Engineer: The target is a Toprim domain-containing protein, possibly just one domain of it.

Target sequence: MRRNLLITETTMKGKGSQKQARLERLKNEIVDYVATTPGASAADIVAFLSNERKMRNHGLTTRKVGLFIPRYLSEMINFRLDSSTGKRIYHLAS

Starting nanobody, numbered sequentially: EVQLVESGGGVVQPGGSLRLSCVASRIIVSMRHMAWYRQTPGNQRDWLATITNRDRIAYADSVKGRFTVSRDNAKNTVYLQMNSLRPEDTALYYCRDIIKSYWGQGTLVTVSS

Predicted structure:
């Protein structure tokens, strides 16, 4: 990637620092939604974050959310299967 | 080390009120997603209420309309105001930093005749 002056200060901190910040933001935003919305599906999470929280630049999909939650949020978020749709319905873990 | 300390529990008659406090150290509660849970012996902890770092608030159906969560940022404290208490509200009440999964020690609420 060619660097330019507008992002040099961020690049000097390294991509690991930006990557960590994006990870922490995504964790916080998913928990914000799940903690306040009963019956949240991965599609609901993606729609909320993309539309209401302006996170389209994260490239969120239902697959990415479905892999992210068990990888990074397994102690905080669990799910059950919705009997009518078979989709995961997320909730705060006990 | 982070500490969450619940207080304000006690014995009240049905229909009574209590206000629980959760004082935090080494985290800033206004920057965290905070929640209240309760637990009866032999059962898992039940979620009751959330207040997020963006002031979004939600309640479990079992307490909606009777309990109110709030935060006092100057005191670094989260509250649970409990009104119209019922015997089934008897439990050990915990506050939680959701993301870090930090828990307090709990405060006992007994609602009895």
């Amino acid at each position: 990637m060619r660097r330019n002056l507008l992002i040099t200060e961020t690049t000097m901190k390294g991509k690991g620092s930006q990557k960590q910040a994006r990870l922490e933001r995504l964790k916080n935003e998913i928990v914000d939604y799940v903690a306040t919305t009963p019956g949240a599906s991965a599609a609901d999470i993606v729609a909320f974050l993309s539309n209401e929280r302006k996170m389209r630049n994260h490239g969120l999909t239902t697959r990415k959310v479905g892999l992210f939650i068990p990888r990074y949020l397994s102690e905080m978020i669990n799910f059950r299967l919705d009997s009518s749709t078979g989709k995961r319905i997320y909730h705060l873990a006990s | 080390e982070v500490q969450l300390v619940e207080s304000g529990g006690g014995v009240v008659q049905p229909g009574g009120s209590l206000r629980l406090s959760c004082v935090a150290s080494r985290i800033i509660v206004s920057m965290r997603h905070m929640a209240w849970y309760r637990q009866t012996p032999g059962n898992q902890r039940d979620w009751l209420a959330t207040i997020t770092n963006r002031d979004r608030i939600a309640y479990a159906d079992s307490v909606k309309g009777r309990f109110t969560v709030s935060r006092d940022n100057a005191k670094n404290t989260v509250y649970l105001q409990m009104n119209s208490l019922r015997p089934e509200d008897t439990a050990l009440y915990y506050c939680r930093d959701i993301i870090k999964s930090y828990w307090g020690q709990g405060t006992l609420v007994t609602v009895s005749s």

Analyst: All structures and effects here come from computation, not experiment.

Engineer: Would ordering R56Y with S101N give me a better binder than I have now?

Analyst: No, a far worse one is predicted. The binder's Arg56, in CDR2, forms a salt bridge with the target's Asp32 and hydrogen-bonds to Thr36 on the same helix. Ser101, in CDR3, only grazes target Glu75. The mutant has no reliable pose. Losing the salt bridge is a plausible cause, but this pair cannot separate the substitutions.

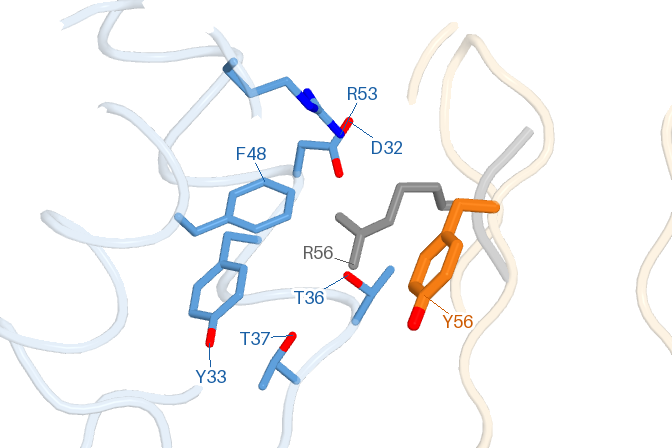
R56Y overlaid on the earlier pose near Asp32 and Thr36, with the old side chain gray, the new one orange and target residues blue. These views use one predicted model apiece and draw its polar contacts as dashes; a bond that most other predictions lack is treated as absent in the text.

Engineer: Would R96G bind better or worse than the incumbent?

Analyst: Far worse, by prediction. Arg96 in CDR3 hydrogen-bonds to the backbone of target loop residues Glu75 and Ala93. Glycine removes its reach, bulk and charge at once, which may be why no dependable pose emerges.

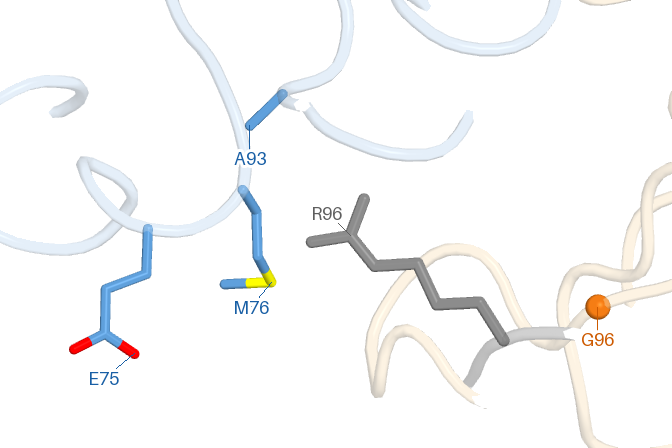
R96G with target Glu75, Met76 and Ala93.

Engineer: With R54S and I99M, does the binder become less sticky?

Analyst: No, it is predicted to become much stickier, and this mutant is the new incumbent. Arg54 in CDR2 has a salt bridge to target Glu29 but sits near the target's positive Arg25 and Arg53. Serine probably relieves that repulsion, and it hydrogen-bonds to Asp32 and Arg53. In CDR3, Met99 keeps isoleucine's packing against target Lys27 and Val31 and adds Asn28. The binder's Trp47 also gains contact with Pro38, and its Arg56 with Phe48. The credit belongs to the pair.

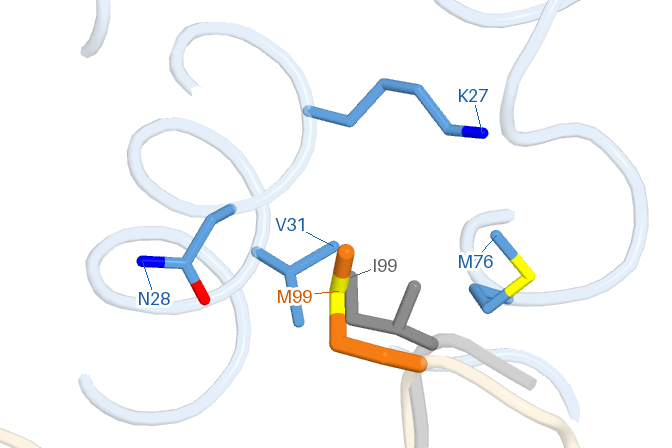
I99M with target Lys27, Asn28, Val31 and Met76.

Engineer: Could K100G weaken the interaction?

Analyst: Unlikely; it should strengthen it, according to the prediction, so it is carried forward. Neither lysine nor glycine at this CDR3 position holds a steady contact with the target, so the contacts don't explain the gain. Glycine might let the loop settle more comfortably.

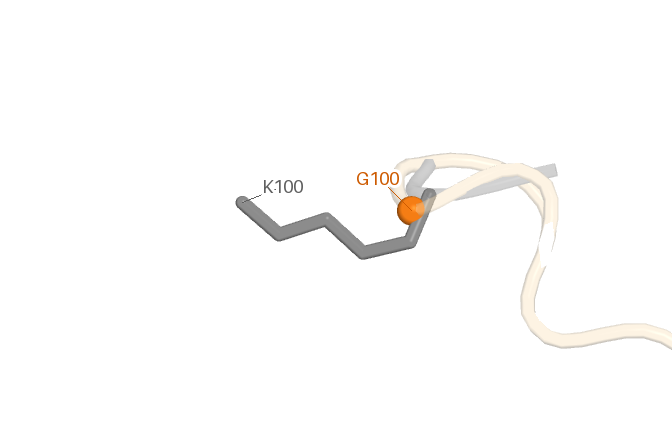
K100G, with no target residue near enough to draw.

Engineer: Classify the effect of A58G on binding as increased, decreased or unchanged.

Analyst: Increased, in the model, and Gly58 joins the incumbent. Ala58 in CDR2 rests against target Thr36, which glycine scarcely reaches. Meanwhile the binder's Arg56 gains a hydrogen bond to Thr37. Removing the methyl group seems to give CDR2 room for a better fit at the end of the helix.

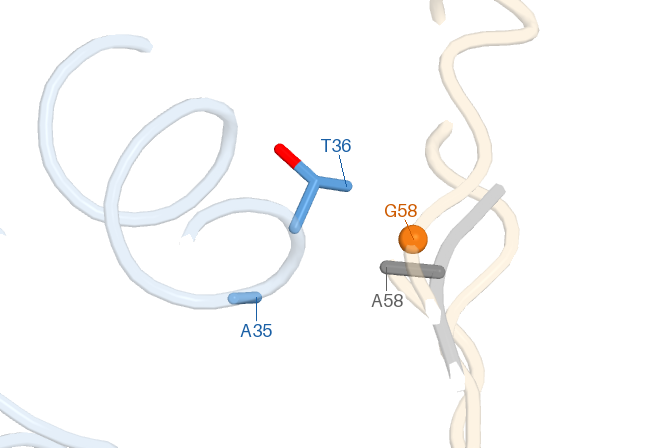
A58G with target Ala35 and Thr36.

Engineer: Suppose someone swapped in S101N alone. Would that be an upgrade?

Analyst: No, the prediction is more of a wash, so the incumbent stays. Ser101 only brushes target Glu75 and Met76, and asparagine makes no lasting contact, so little is lost. This points to R56Y as the trouble in the first mutant, although the background has since changed.

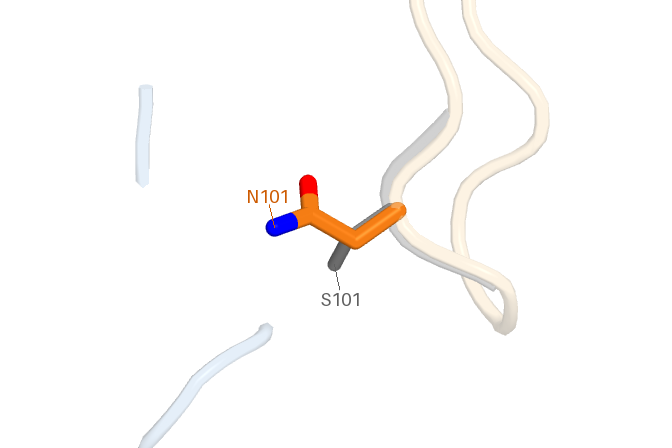
S101N, with the old binder overlaid on the new pose and no target residue near enough to draw.

Engineer: Would ordering S101R get me a better binder?

Analyst: No, an equivalent one is expected, and Ser101 stays. Arginine reaches target Glu75, packing against it and forming a salt bridge that serine cannot. At the rim of an interface, the cost of shedding water and pinning a flexible side chain may cancel such a gain.

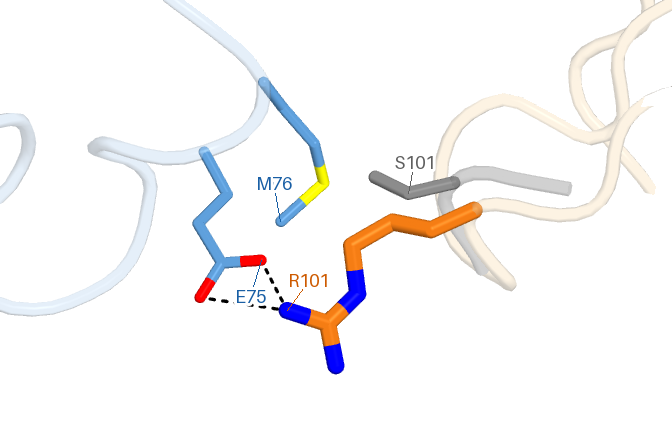
S101R with target Glu75 and Met76.

Engineer: Would T52K bind better or worse than the incumbent?

Analyst: It is predicted to bind far worse. Thr52 in CDR2 lies against target Asp32 and hydrogen-bonds to it. Lysine might seem a natural partner for aspartate, but the mutant finds no convincing pose. It is probably too long for this spot, and it adds positive charge near the binder's Arg56 and the target's Arg53.

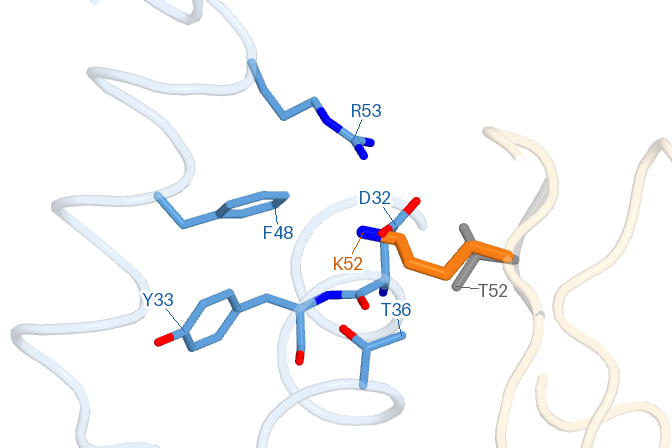
T52K overlaid on the earlier pose, with target Asp32, Thr36 and Arg53.

Engineer: With N53V and R56N, does the binder become less sticky?

Analyst: Yes, much less sticky in the prediction. Valine at CDR2 position 53 drops asparagine's hydrogen bond to target Asn28. Asn56 hydrogen-bonds to Asp32 but gives up arginine's salt bridge, its bonds to Thr36 and Thr37, and its packing on Thr36 and Phe48. The binder's Ser54 also loses its bond to target Arg53. The losses cluster at position 56, though neither substitution is isolated.

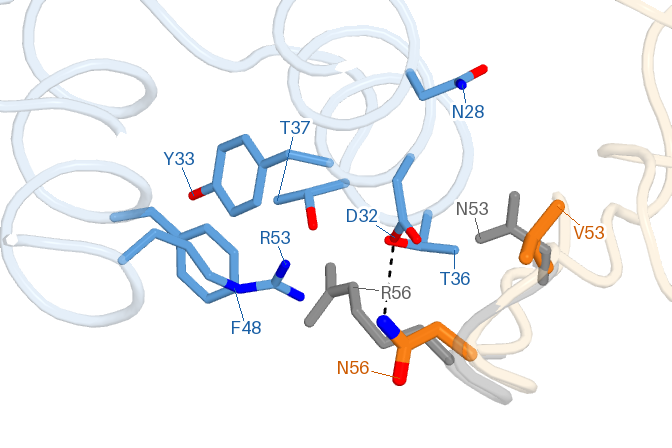
R56N and N53V with target Asn28, Asp32, Thr36, Thr37 and Phe48.

Engineer: Could G58A with M99I weaken the interaction?

Analyst: Yes, these reversions are predicted to weaken it. Ile99 covers target Lys27 and Val31 as methionine does, and touches Asn28 too. Ala58 presses on Thr36 again, while the binder loses Thr50's packing on Thr36, Thr52's hydrogen bond to Asp32 and Arg56's to Thr37. Given the earlier A58G result, alanine probably contributes, leaving methionine's own value uncertain.

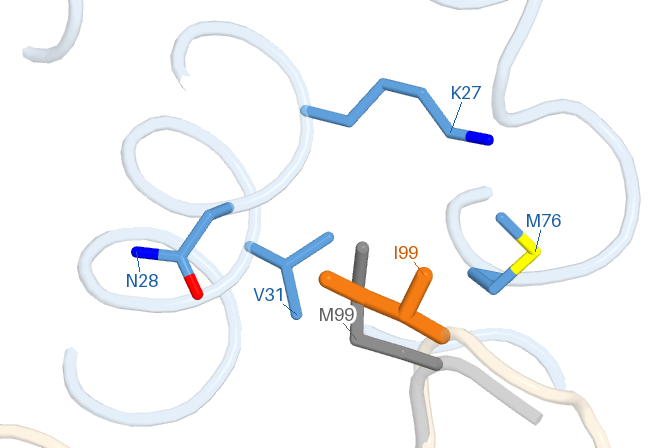
M99I with target Lys27, Asn28, Val31 and Met76.

Engineer: How would you classify H33V: increased, decreased or unchanged binding?

Analyst: Predicted binding is sharply decreased. His33 in CDR1 hydrogen-bonds to the side chain and backbone of target Asn28 and lies against Val31 and Asp32. Valine, shorter and nonpolar, only skims Ala35. The binder's Asn53 also loses its bond to Asn28, and Met99 trades Lys27 for Met76, suggesting that histidine helps position the neighboring loops.

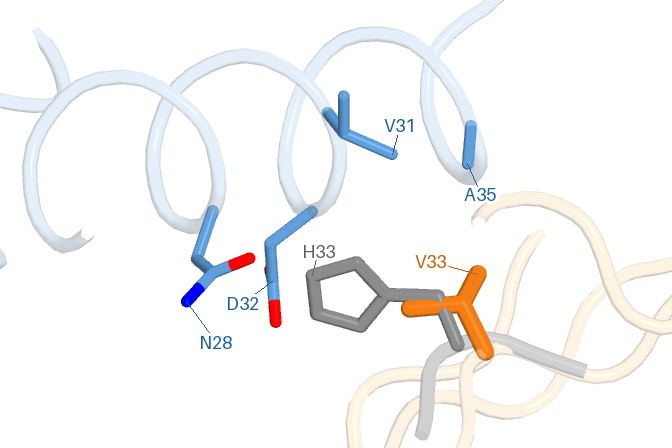
H33V with target Asn28, Val31, Asp32 and Ala35.

Engineer: Suppose H33F went in instead. Is that an upgrade?

Analyst: No, a large predicted downgrade. Phenylalanine packs against target Asn28, Val31 and Asp32, but it cannot make histidine's hydrogen bonds, and the binder's Asn53 again lets go of Asn28. Filling the space is apparently not enough; the ring's polar nitrogens seem to matter.

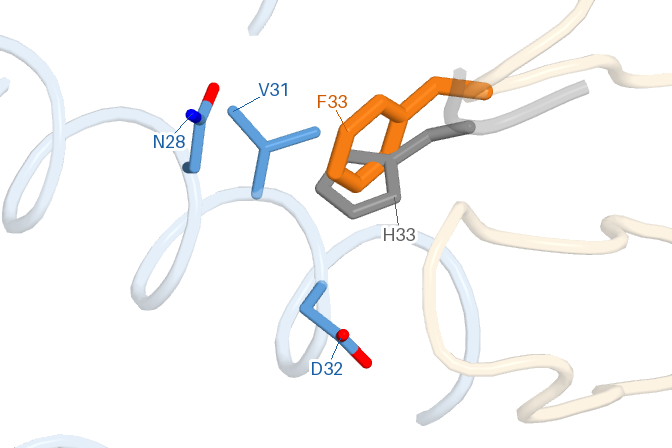
H33F with target Asn28, Val31 and Asp32.

Engineer: Would ordering G58S give me a better binder?

Analyst: No, a much worse one, as modelled. Where glycine hardly meets target Thr36, serine packs against it and hydrogen-bonds to its backbone. Yet the binder's Arg56 loses its bond to Thr37, and framework Trp47 comes off Leu92. The new contact appears to cost the fit around it.

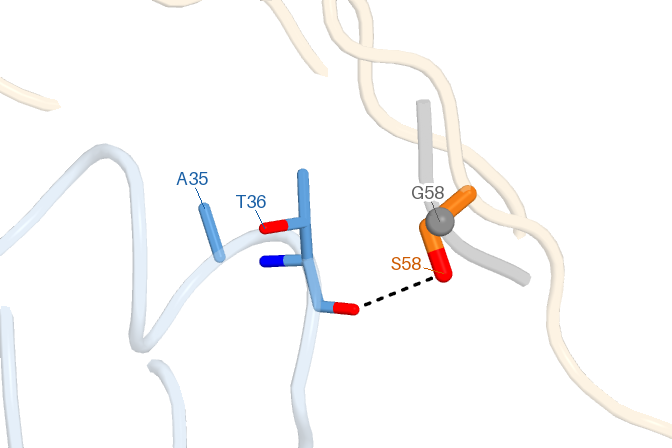
G58S with target Ala35 and Thr36.

Engineer: Would T50Y with G58T bind better or worse than the incumbent?

Analyst: Far worse is the prediction. Thr50 in CDR2 hydrogen-bonds to the backbone of target Ala35 and nestles against Ala35 and Thr36, with Gly58 just touching Thr36. Both substitutions add bulk at this end of the helix, and no trustworthy pose results. Crowding is likely, but either could be responsible.

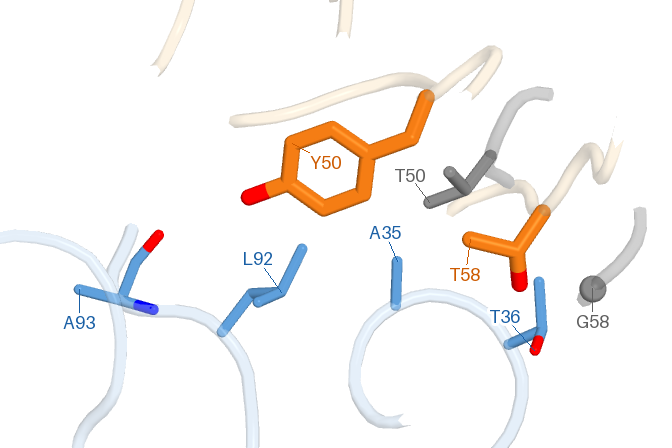
T50Y and G58T with target Ala35, Thr36, Leu92 and Ala93.

Engineer: With N53Y and R96K, does the binder become less sticky?

Analyst: No, it is expected to be about equally sticky, so neither is kept. The binder's Tyr53 trades the hydrogen bond to target Asn28 for one to Glu29, and packs on both. Lys96 loses arginine's backbone bonds to Glu75 and Ala93 and only grazes Ala93. A gain may offset a loss, or lysine may retain enough of the length and charge that glycine lacks.

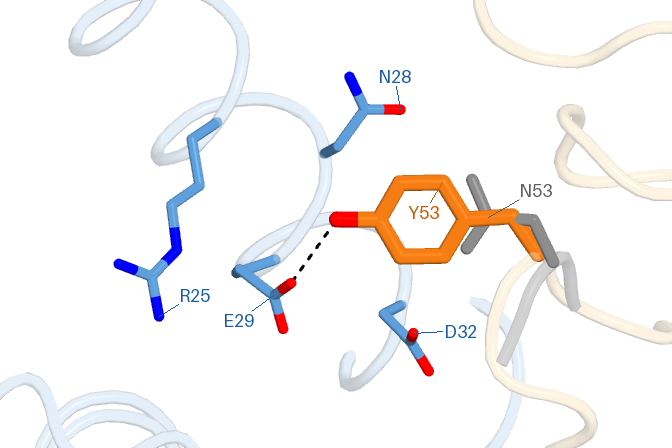
N53Y with target Arg25, Asn28, Glu29 and Asp32.

Engineer: Could S101M weaken the interaction?

Analyst: Unlikely; predicted binding stays similar, and the incumbent stands. Methionine leans on target Glu75, which serine merely brushes, while contact with target Met76 passes from the binder's Ile98 to Met99. This looks like a reshuffle with no net benefit.

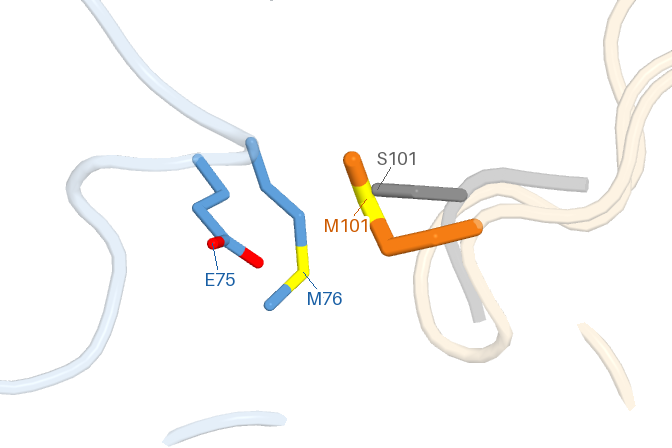
S101M with target Glu75 and Met76.

Engineer: Classify G58T alone: is binding increased, decreased or unchanged?

Analyst: Greatly decreased, by computation. With a branched side chain replacing glycine beside target Thr36, no credible pose is found. G58T is therefore damaging without T50Y, whose own effect remains unknown. Alanine, serine and threonine all trail glycine, which suggests there is very little room here.

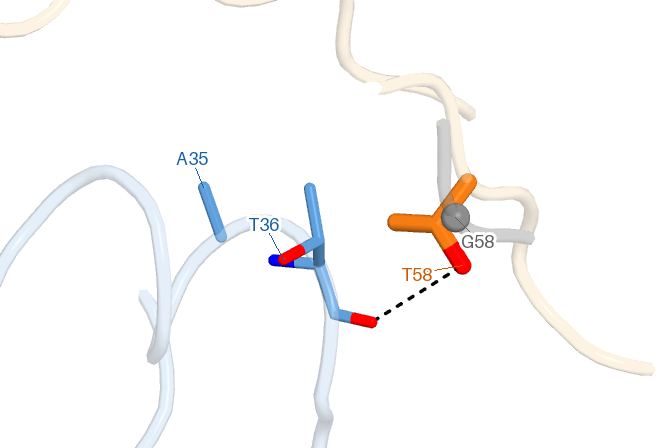
G58T with target Ala35 and Thr36.

Engineer: Which design comes out best overall?

Analyst: The one carrying R54S, A58G, I99M and K100G. It is predicted to bind far better than the starting nanobody, and its modelled interface is a confident one.

Final sequence: EVQLVESGGGVVQPGGSLRLSCVASRIIVSMRHMAWYRQTPGNQRDWLATITNSDRIGYADSVKGRFTVSRDNAKNTVYLQMNSLRPEDTALYYCRDIMGSYWGQGTLVTVSS

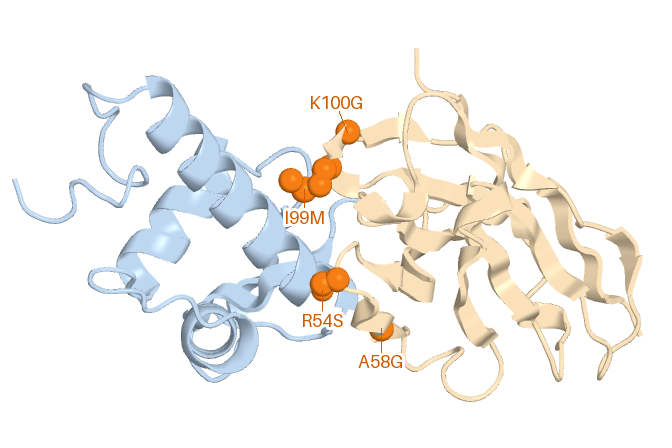
The final complex, with the target pale blue, the binder pale orange and side chains that differ from the start as orange spheres.

Engineer: What does this target want from a binder?

Analyst: The predictions favor a close, polar fit along the target helix from Lys27 to Thr36. On the binder, that means histidine at 33 bonding to Asn28, small hydroxyl side chains at 52 and 54 around Asp32, and arginine at 56 reaching Asp32, Thr36, Thr37 and Phe48. They favor glycine at 58, beside a compact Thr50 that bonds to Ala35's backbone.

In the binder's CDR3, the favored design has a long, positive side chain at 96, hydrophobic Ile98 and Met99 against the target patch of Lys27, Val31, Met76 and Leu92, and glycine at 100, for reasons the contacts leave open. Framework Tyr37, Trp47 and Trp103 add contacts with target Pro38 and Leu92 through Ser94, though none is tested by substitution.

The predictions argue against nonpolar replacements at binder position 33, lysine at 52, any added bulk at 58, glycine at 96 and, from paired substitutions only, arginine at 54 or giving up Arg56. Position 101 tolerates varied side chains without rewarding them. A new hydrogen bond or salt bridge is no promise of better predicted binding, especially if neighboring contacts are lost to make it.